Side-chain changes in a nanobody against an antibiotic biosynthesis monooxygenase

The target was an antibiotic biosynthesis monooxygenase from Nitrososphaeria, possibly one domain of a larger protein.

Target sequence: MEKTNENSSFRVLATLEAKSESRQELMDFLVSLVIPARKEEGNISYDLYRSTQNPNEFLFDEVWRTKGDFDRHYDSLKSQNNRERVRGLLAKPLEINTYLRVTE

Starting nanobody sequence: QVQLQESGGGLVQAGGSLRLSCTYSGQTYGGPLLGWFRQAPGKERETVATITYAFGFTQYADAVKGRFTISRDNAKDTVYLEMNSLKPEDTAVYYCASERVTPRRDSEENWGQGTQVTVSS

Structure prediction before any mutation:
Amino acid sequence: MEKTNENSSFRVLATLEAKSESRQELMDFLVSLVIPARKEEGNISYDLYRSTQNPNEFLFDEVWRTKGDFDRHYDSLKSQNNRERVRGLLAKPLEINTYLRVTE
Amino acid sequence: QVQLQESGGGLVQAGGSLRLSCTYSGQTYGGPLLGWFRQAPGKERETVATITYAFGFTQYADAVKGRFTISRDNAKDTVYLEMNSLKPEDTAVYYCASERVTPRRDSEENWGQGTQVTVSS
């Protein structure tokens, strides 16, 4: 099956690194985001990975129909009032990078 | 197998409060994501609130934020929904459910039979 309509989609890679003692607590929170995000208008995919090189590092690989769909998602996350608790679990600030697909 | 049983529904006047309870049992997965869902007549089921089993992270639909509180008591295998400042729009059948994350858009759900909440004006 051809992948013809994804060239204009908006991809987000978000990296989070837990403090060693907080890895499981952070993972519990991150997993909790997946089902709700996949139900949001404009979400194409939303997947969570753990690094094979650093067991405290997690990656969200998100694909959205538009940047606006991602922005609405991110604003919704900020409104859930988990920021202080989650910030305390991280070894480093959250890193978000965005991409447009260049291949088919 | 996960089994879920809701209780606590009923008729209440607008502005009132209710507390829903859901007792769950199951061996396998230890409740990945537990939650309350609702379905009004002629509408699709929607998520109301979720809570993680292990560390208790919660999330709420915008429509109920600030008015509803989800909590759990793992010693009693029970999840609760405290519903305050109820509005007629909250009228629905409320379901307790567990959802399991799958590799893509598929999710596996186990539902209770539901409890009716009716909010009169």

The site comprised two largely helical stretches of the target, Q24 to K39 and S76 to L89, the second including a loop at Q80 to N82. The binder approached it with its three variable loops, CDR1 to CDR3, and part of its framework. Residues are numbered sequentially along each chain, not by an antibody scheme.

All structures and binding effects here were predicted by computation, not measured in a laboratory. Each variant was built on the running best, initially the starting nanobody, and compared with it.

Variant 1. F57N, in CDR2, was predicted to weaken binding greatly. The phenylalanine had rested against target E25, F29 and R85, whereas with asparagine the binder could not be placed reliably. A small polar amide was probably a poor substitute for a broad nonpolar ring.

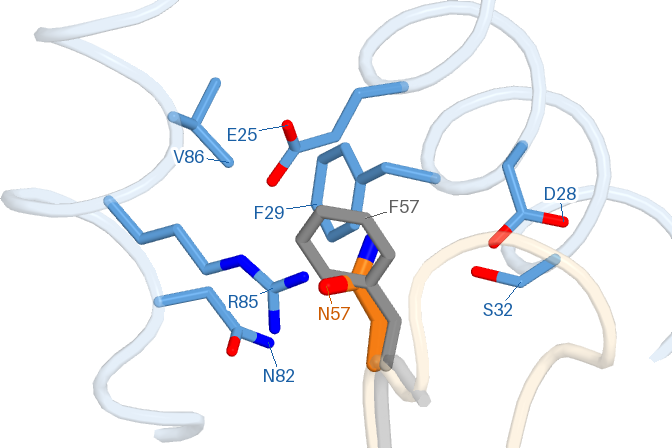
F57N overlaid on the earlier pose near target E25, F29 and R85, with the old side chain gray, the new one orange and target residues blue. The close-ups each come from a single predicted structure, whose polar contacts are dashed; only those that persist from model to model count as bonds in the text.

Variant 2. P103K, in CDR3, was far inferior by the score. The proline had no consistent contact with the target, yet the lysine variant gave no trustworthy complex. Proline restricts the backbone, so it may have held the loop in shape.

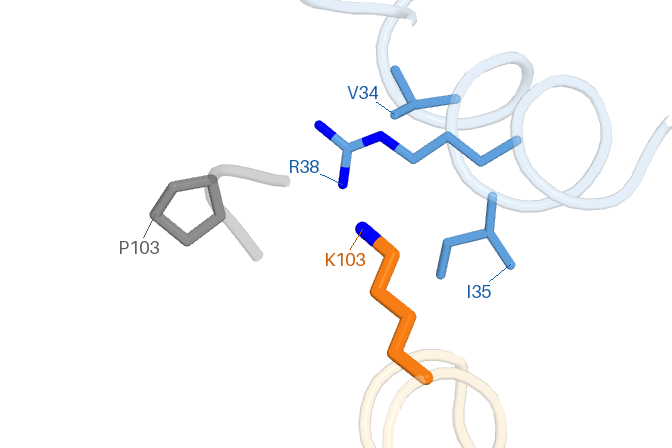
P103K overlaid on the earlier pose near target V34, I35 and R38.

Variant 3. R104D, also in CDR3, underperformed badly in silico. The arginine had no lasting hold on the target, and reversing its charge left the binding mode uncertain. Lost contacts did not explain this result.

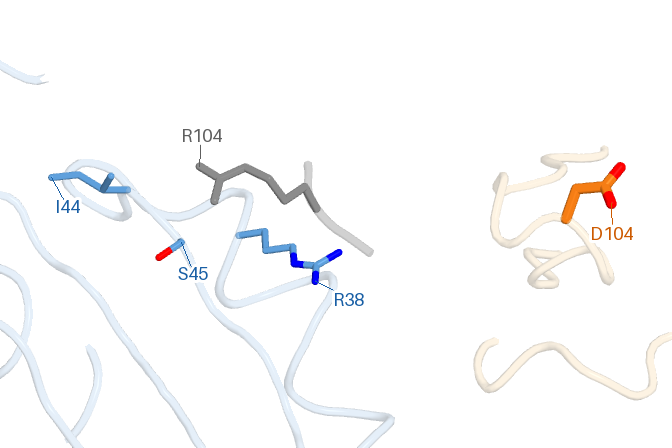
R104D overlaid on the earlier pose near target R38, I44 and S45.

Variant 4. A54R, in CDR2, was predicted to strengthen binding and became the running best. Alanine had only grazed target D28, while the longer arginine reached Q24 with a hydrogen bond, a plausible source of the gain. Binder Q59 also came to rest against target Q80.

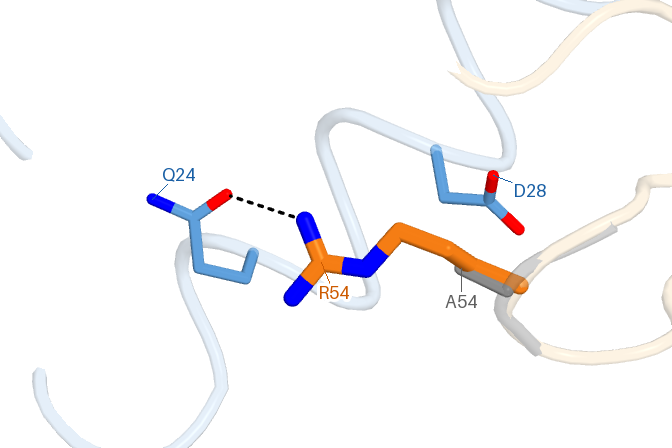
A54R with target Q24 and D28.

Variant 5. F55S, in CDR2, was predicted to bind much more weakly. Phenylalanine had lain across target Q24, E25 and D28, its backbone hydrogen-bonding to D28 and R85. Serine still bonded to both but no longer covered Q24 or E25, and binder T52 lost its hold on D28. Even beside polar residues, the ring apparently offered more than a hydroxyl could.

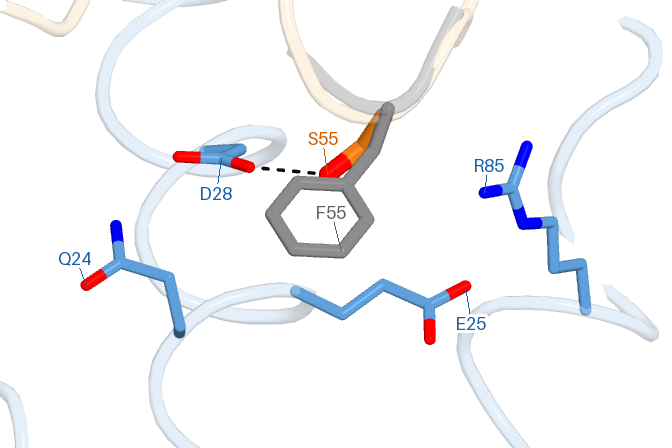
F55S with target Q24, E25, D28 and R85.

Variant 6. Q59T+R105M, in CDR2 and CDR3 respectively, was predicted to be very harmful. Threonine touched target Q80, as glutamine had. Binder R105 had formed a salt bridge with target D47 and a backbone hydrogen bond to R38, despite lying near that residue's like charge; methionine made no persistent contact. Neither change could be blamed individually.

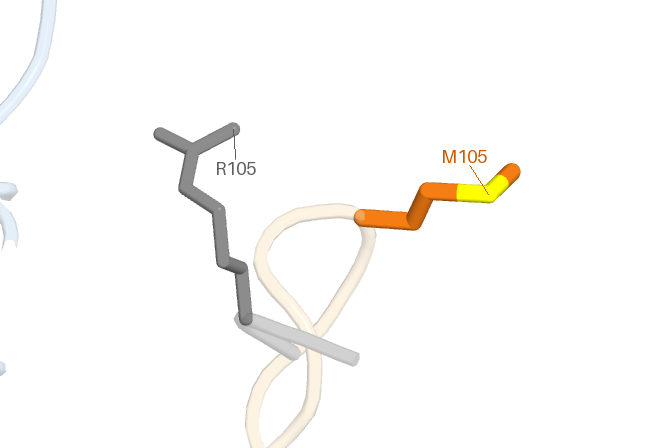
R105M, with the old binder overlaid on the new pose and no target residue near enough to draw.

Variant 7. R100Y, in CDR3, was inferior by the score. Arginine and tyrosine alike only brushed target I35, so the ring added no real packing, and the contacts left the decline unexplained.

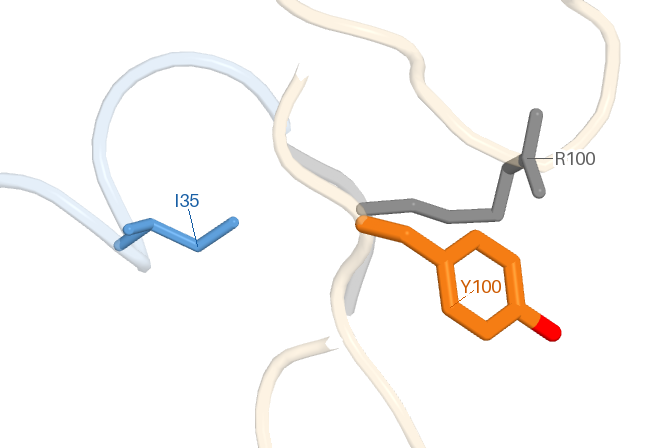
R100Y with target I35.

Variant 8. E99M+V101L, both in CDR3, outperformed the running best in silico and replaced it. Methionine kept glutamate's contact with target I35 and exchanged its salt bridge to K39 for packing against that lysine. Leucine, like valine, sat against target V34 and I35, and binder K65 gained contact with target S79. More nonpolar bulk may have suited this hydrophobic patch, though the credit belonged to the pair.

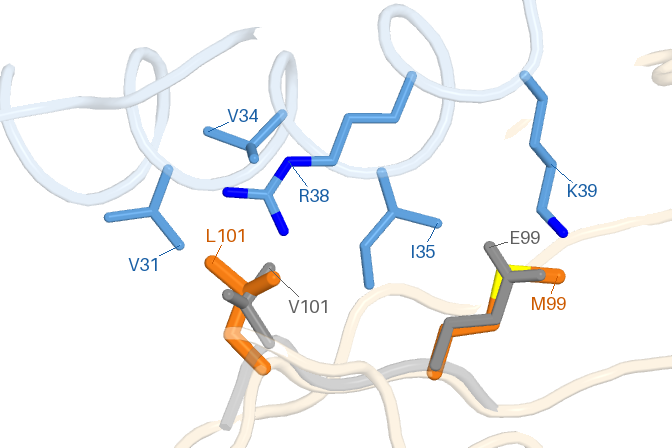
E99M+V101L with target V31, V34, I35, R38 and K39.

Variant 9. L33Y, in CDR1, was predicted to weaken binding. Tyrosine retained leucine's contacts with target S32 and P36 and added I35, while binder P32 reached target V31. However, binder M99 lost contact with target K39, suggesting that the larger ring disturbed its neighbors. Extra contacts did not guarantee a better fit.

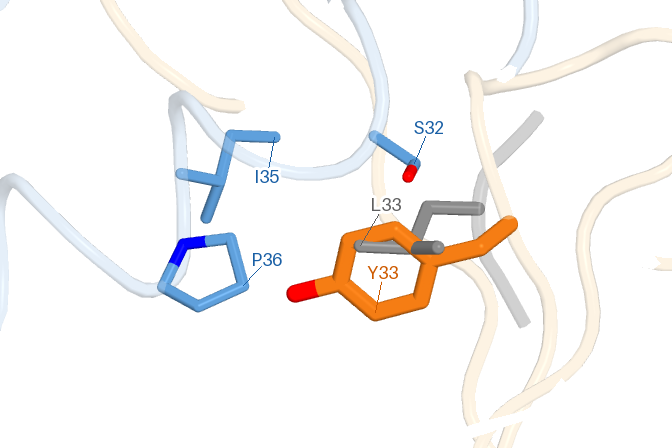
L33Y with target S32, I35 and P36.

Variant 10. F57L, in CDR2, was far inferior by the score. In the running best, the ring touched target E25, F29, R85, V86 and L89; leucine missed V86 and L89. Binder T52 and F55 also lost their hydrogen bonds to target D28, although R54 gained a salt bridge there. Hydrophobicity alone seemed insufficient without the ring's size and shape.

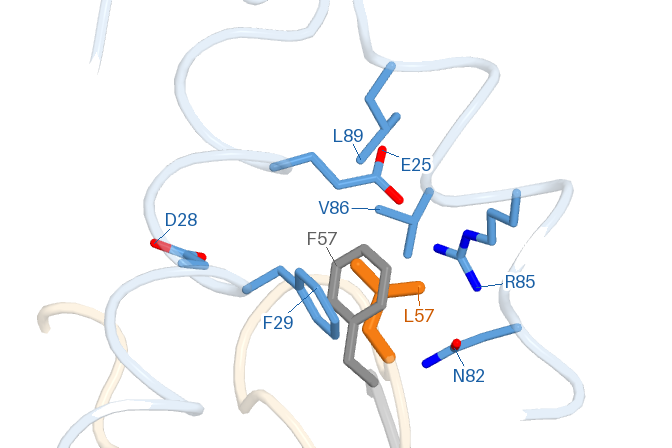
F57L with target E25, F29, R85, V86 and L89.

Variant 11. F57G was predicted to bind far more weakly. Removing the side chain that had nestled against target F29, V86 and L89 left no dependable model of the complex. Together with asparagine and leucine, this pointed to the phenylalanine as an anchor.

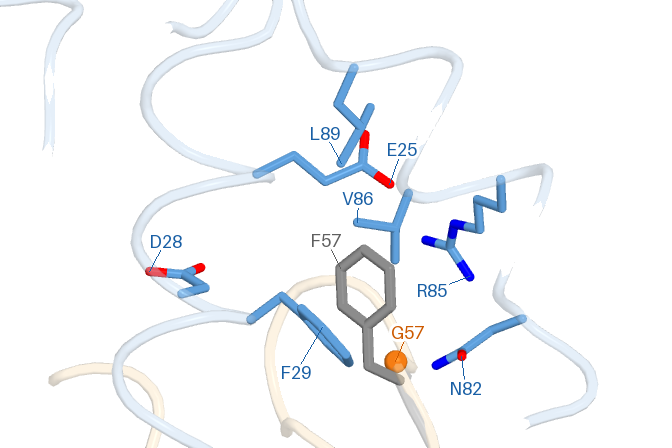
F57G with target E25, F29, R85, V86 and L89.

Variant 12. T52I, in CDR2, underperformed by a wide margin in silico. Threonine had touched and hydrogen-bonded to target D28; isoleucine, which has no hydroxyl, leaned on F29 and S32 instead. The backbone bond from binder F55 to D28 also disappeared. New contacts elsewhere apparently could not repay these polar losses.

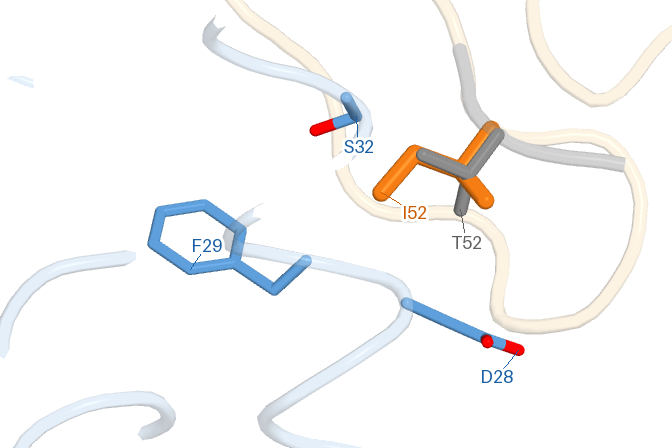
T52I with target D28, F29 and S32.

Variant 13. F55G+L101V, in CDR2 and CDR3 respectively, was predicted to be harmful. Of phenylalanine's contacts, glycine kept only the backbone bond to target R85. Binder T52 let go of target D28, while R54 formed a salt bridge with it. Valine preserved leucine's contacts with target V34 and I35. The visible losses lay in CDR2, but this variant could not separate the two changes.

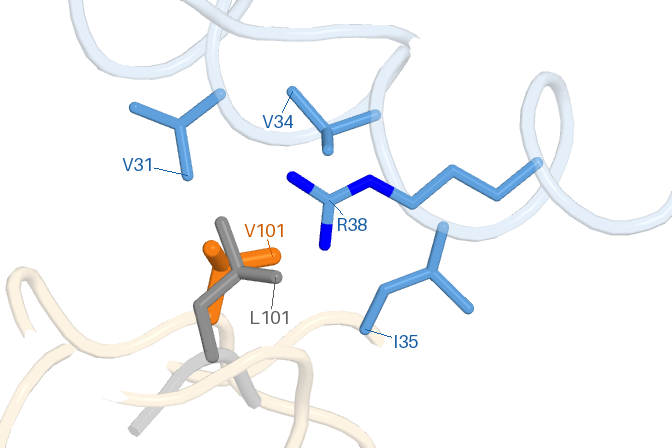
L101V with target V31, V34, I35 and R38.

Variant 14. Y53K, in CDR2, was superior by the score and became the running best. Neither side chain engaged the target consistently, so the effect was presumably indirect. Binder F37 gained contact with target K39 as M99 lost it, binder D62 hydrogen-bonded to target S76, and binder R105 settled against target D47.

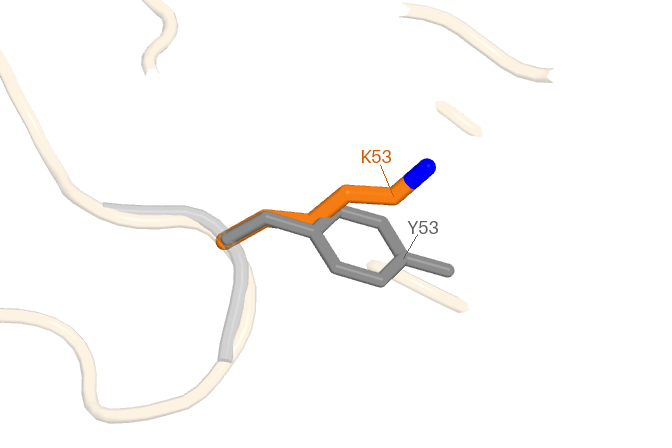
Y53K, with no target residue near enough to draw.

Variant 15. T52L, in CDR2, was predicted to weaken binding. Leucine touched target D28 and S32 but could not supply threonine's hydrogen bond, and binder F55 again lost its backbone bond to D28. A new salt bridge from binder R54 to D28 did not rescue the variant. As with isoleucine, the small hydroxyl-bearing residue appeared to suit this acidic spot better.

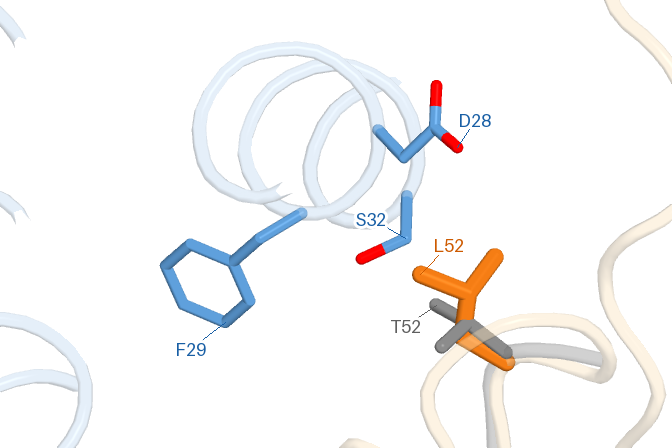
T52L with target D28, F29 and S32.

Variant 16. E108Q, in CDR3, was predicted to be harmless but no help, and the running best stood. Neither residue made regular contact with the target, consistent with this charge mattering little.

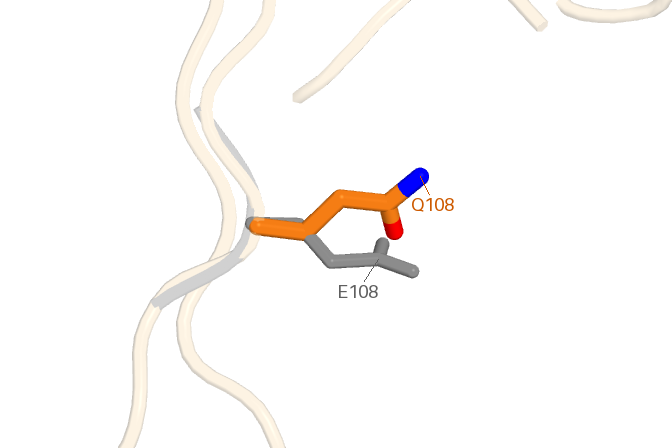
E108Q, with no target residue near enough to draw.

Variant 17. R105G, in CDR3, was predicted to bind more tightly and became the running best. Glycine gave up arginine's salt bridge with target D47 and hydrogen bond to Y49, but kept the backbone bond to R38. Binder L101 additionally reached target V31. Glycine's flexibility may have let the loop settle better. Losing the arginine side chain was therefore unlikely to be the whole explanation for variant 6.

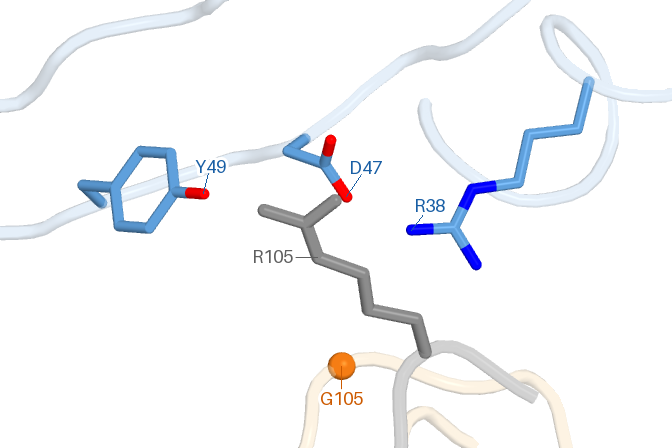
R105G with target R38, D47 and Y49.

Variant 18. F55G, in CDR2, underperformed in silico. As in variant 13, the ring's contacts with target Q24, E25 and D28 vanished, leaving only the backbone bond to R85. Binder T52 again released D28 while R54 paired with it. Since serine had also dislodged T52, the ring probably helped organize this part of the loop.

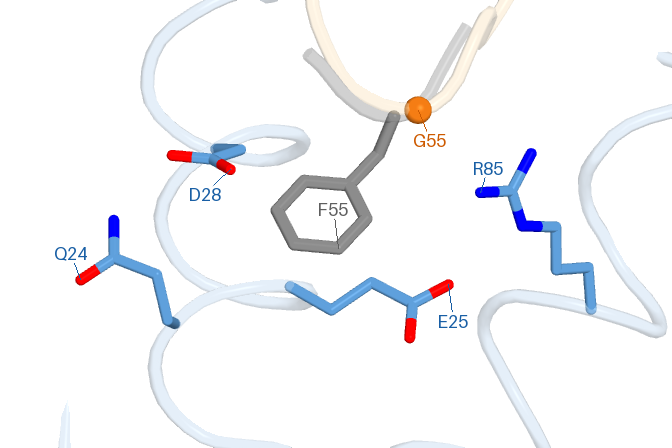
F55G with target Q24, E25, D28 and R85.

The overall best was variant 17, carrying Y53K+A54R+E99M+V101L+R105G. It was far superior to the starting nanobody by the score, and its interface was modelled with confidence.

Final sequence: QVQLQESGGGLVQAGGSLRLSCTYSGQTYGGPLLGWFRQAPGKERETVATITKRFGFTQYADAVKGRFTISRDNAKDTVYLEMNSLKPEDTAVYYCASMRLTPRGDSEENWGQGTQVTVSS

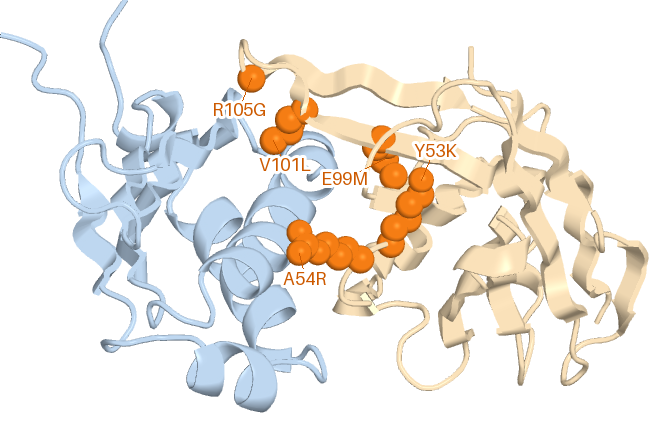
The final complex, with the target pale blue, the binder pale orange and the side chains that differ from the start as orange spheres.

For this target, the predictions favored a CDR2 built around two aromatic rings and a small hydroxyl: binder F57 against target E25, F29 and R85, binder F55 across target Q24, E25 and D28, and binder T52 hydrogen-bonded to D28. Lysine at binder position 53 and arginine at 54 were also favored, although neither held a steady contact in the final model. Binder Q59, Y60, D62 and K65 added hydrogen bonds to target S32, Q80, S76 and S79, respectively.

Around target V31 to P36, the predictions favored aliphatic side chains: binder L33, with M99 and L101 as a pair. In CDR3 they also preferred proline at 103, arginine at 100 and 104, and glycine at 105, whose backbone bonded to target R38. They argued against shrinking either CDR2 ring, putting a bulky hydrophobic residue at 52 or tyrosine at 33, and assuming that an extra salt bridge meant a better design.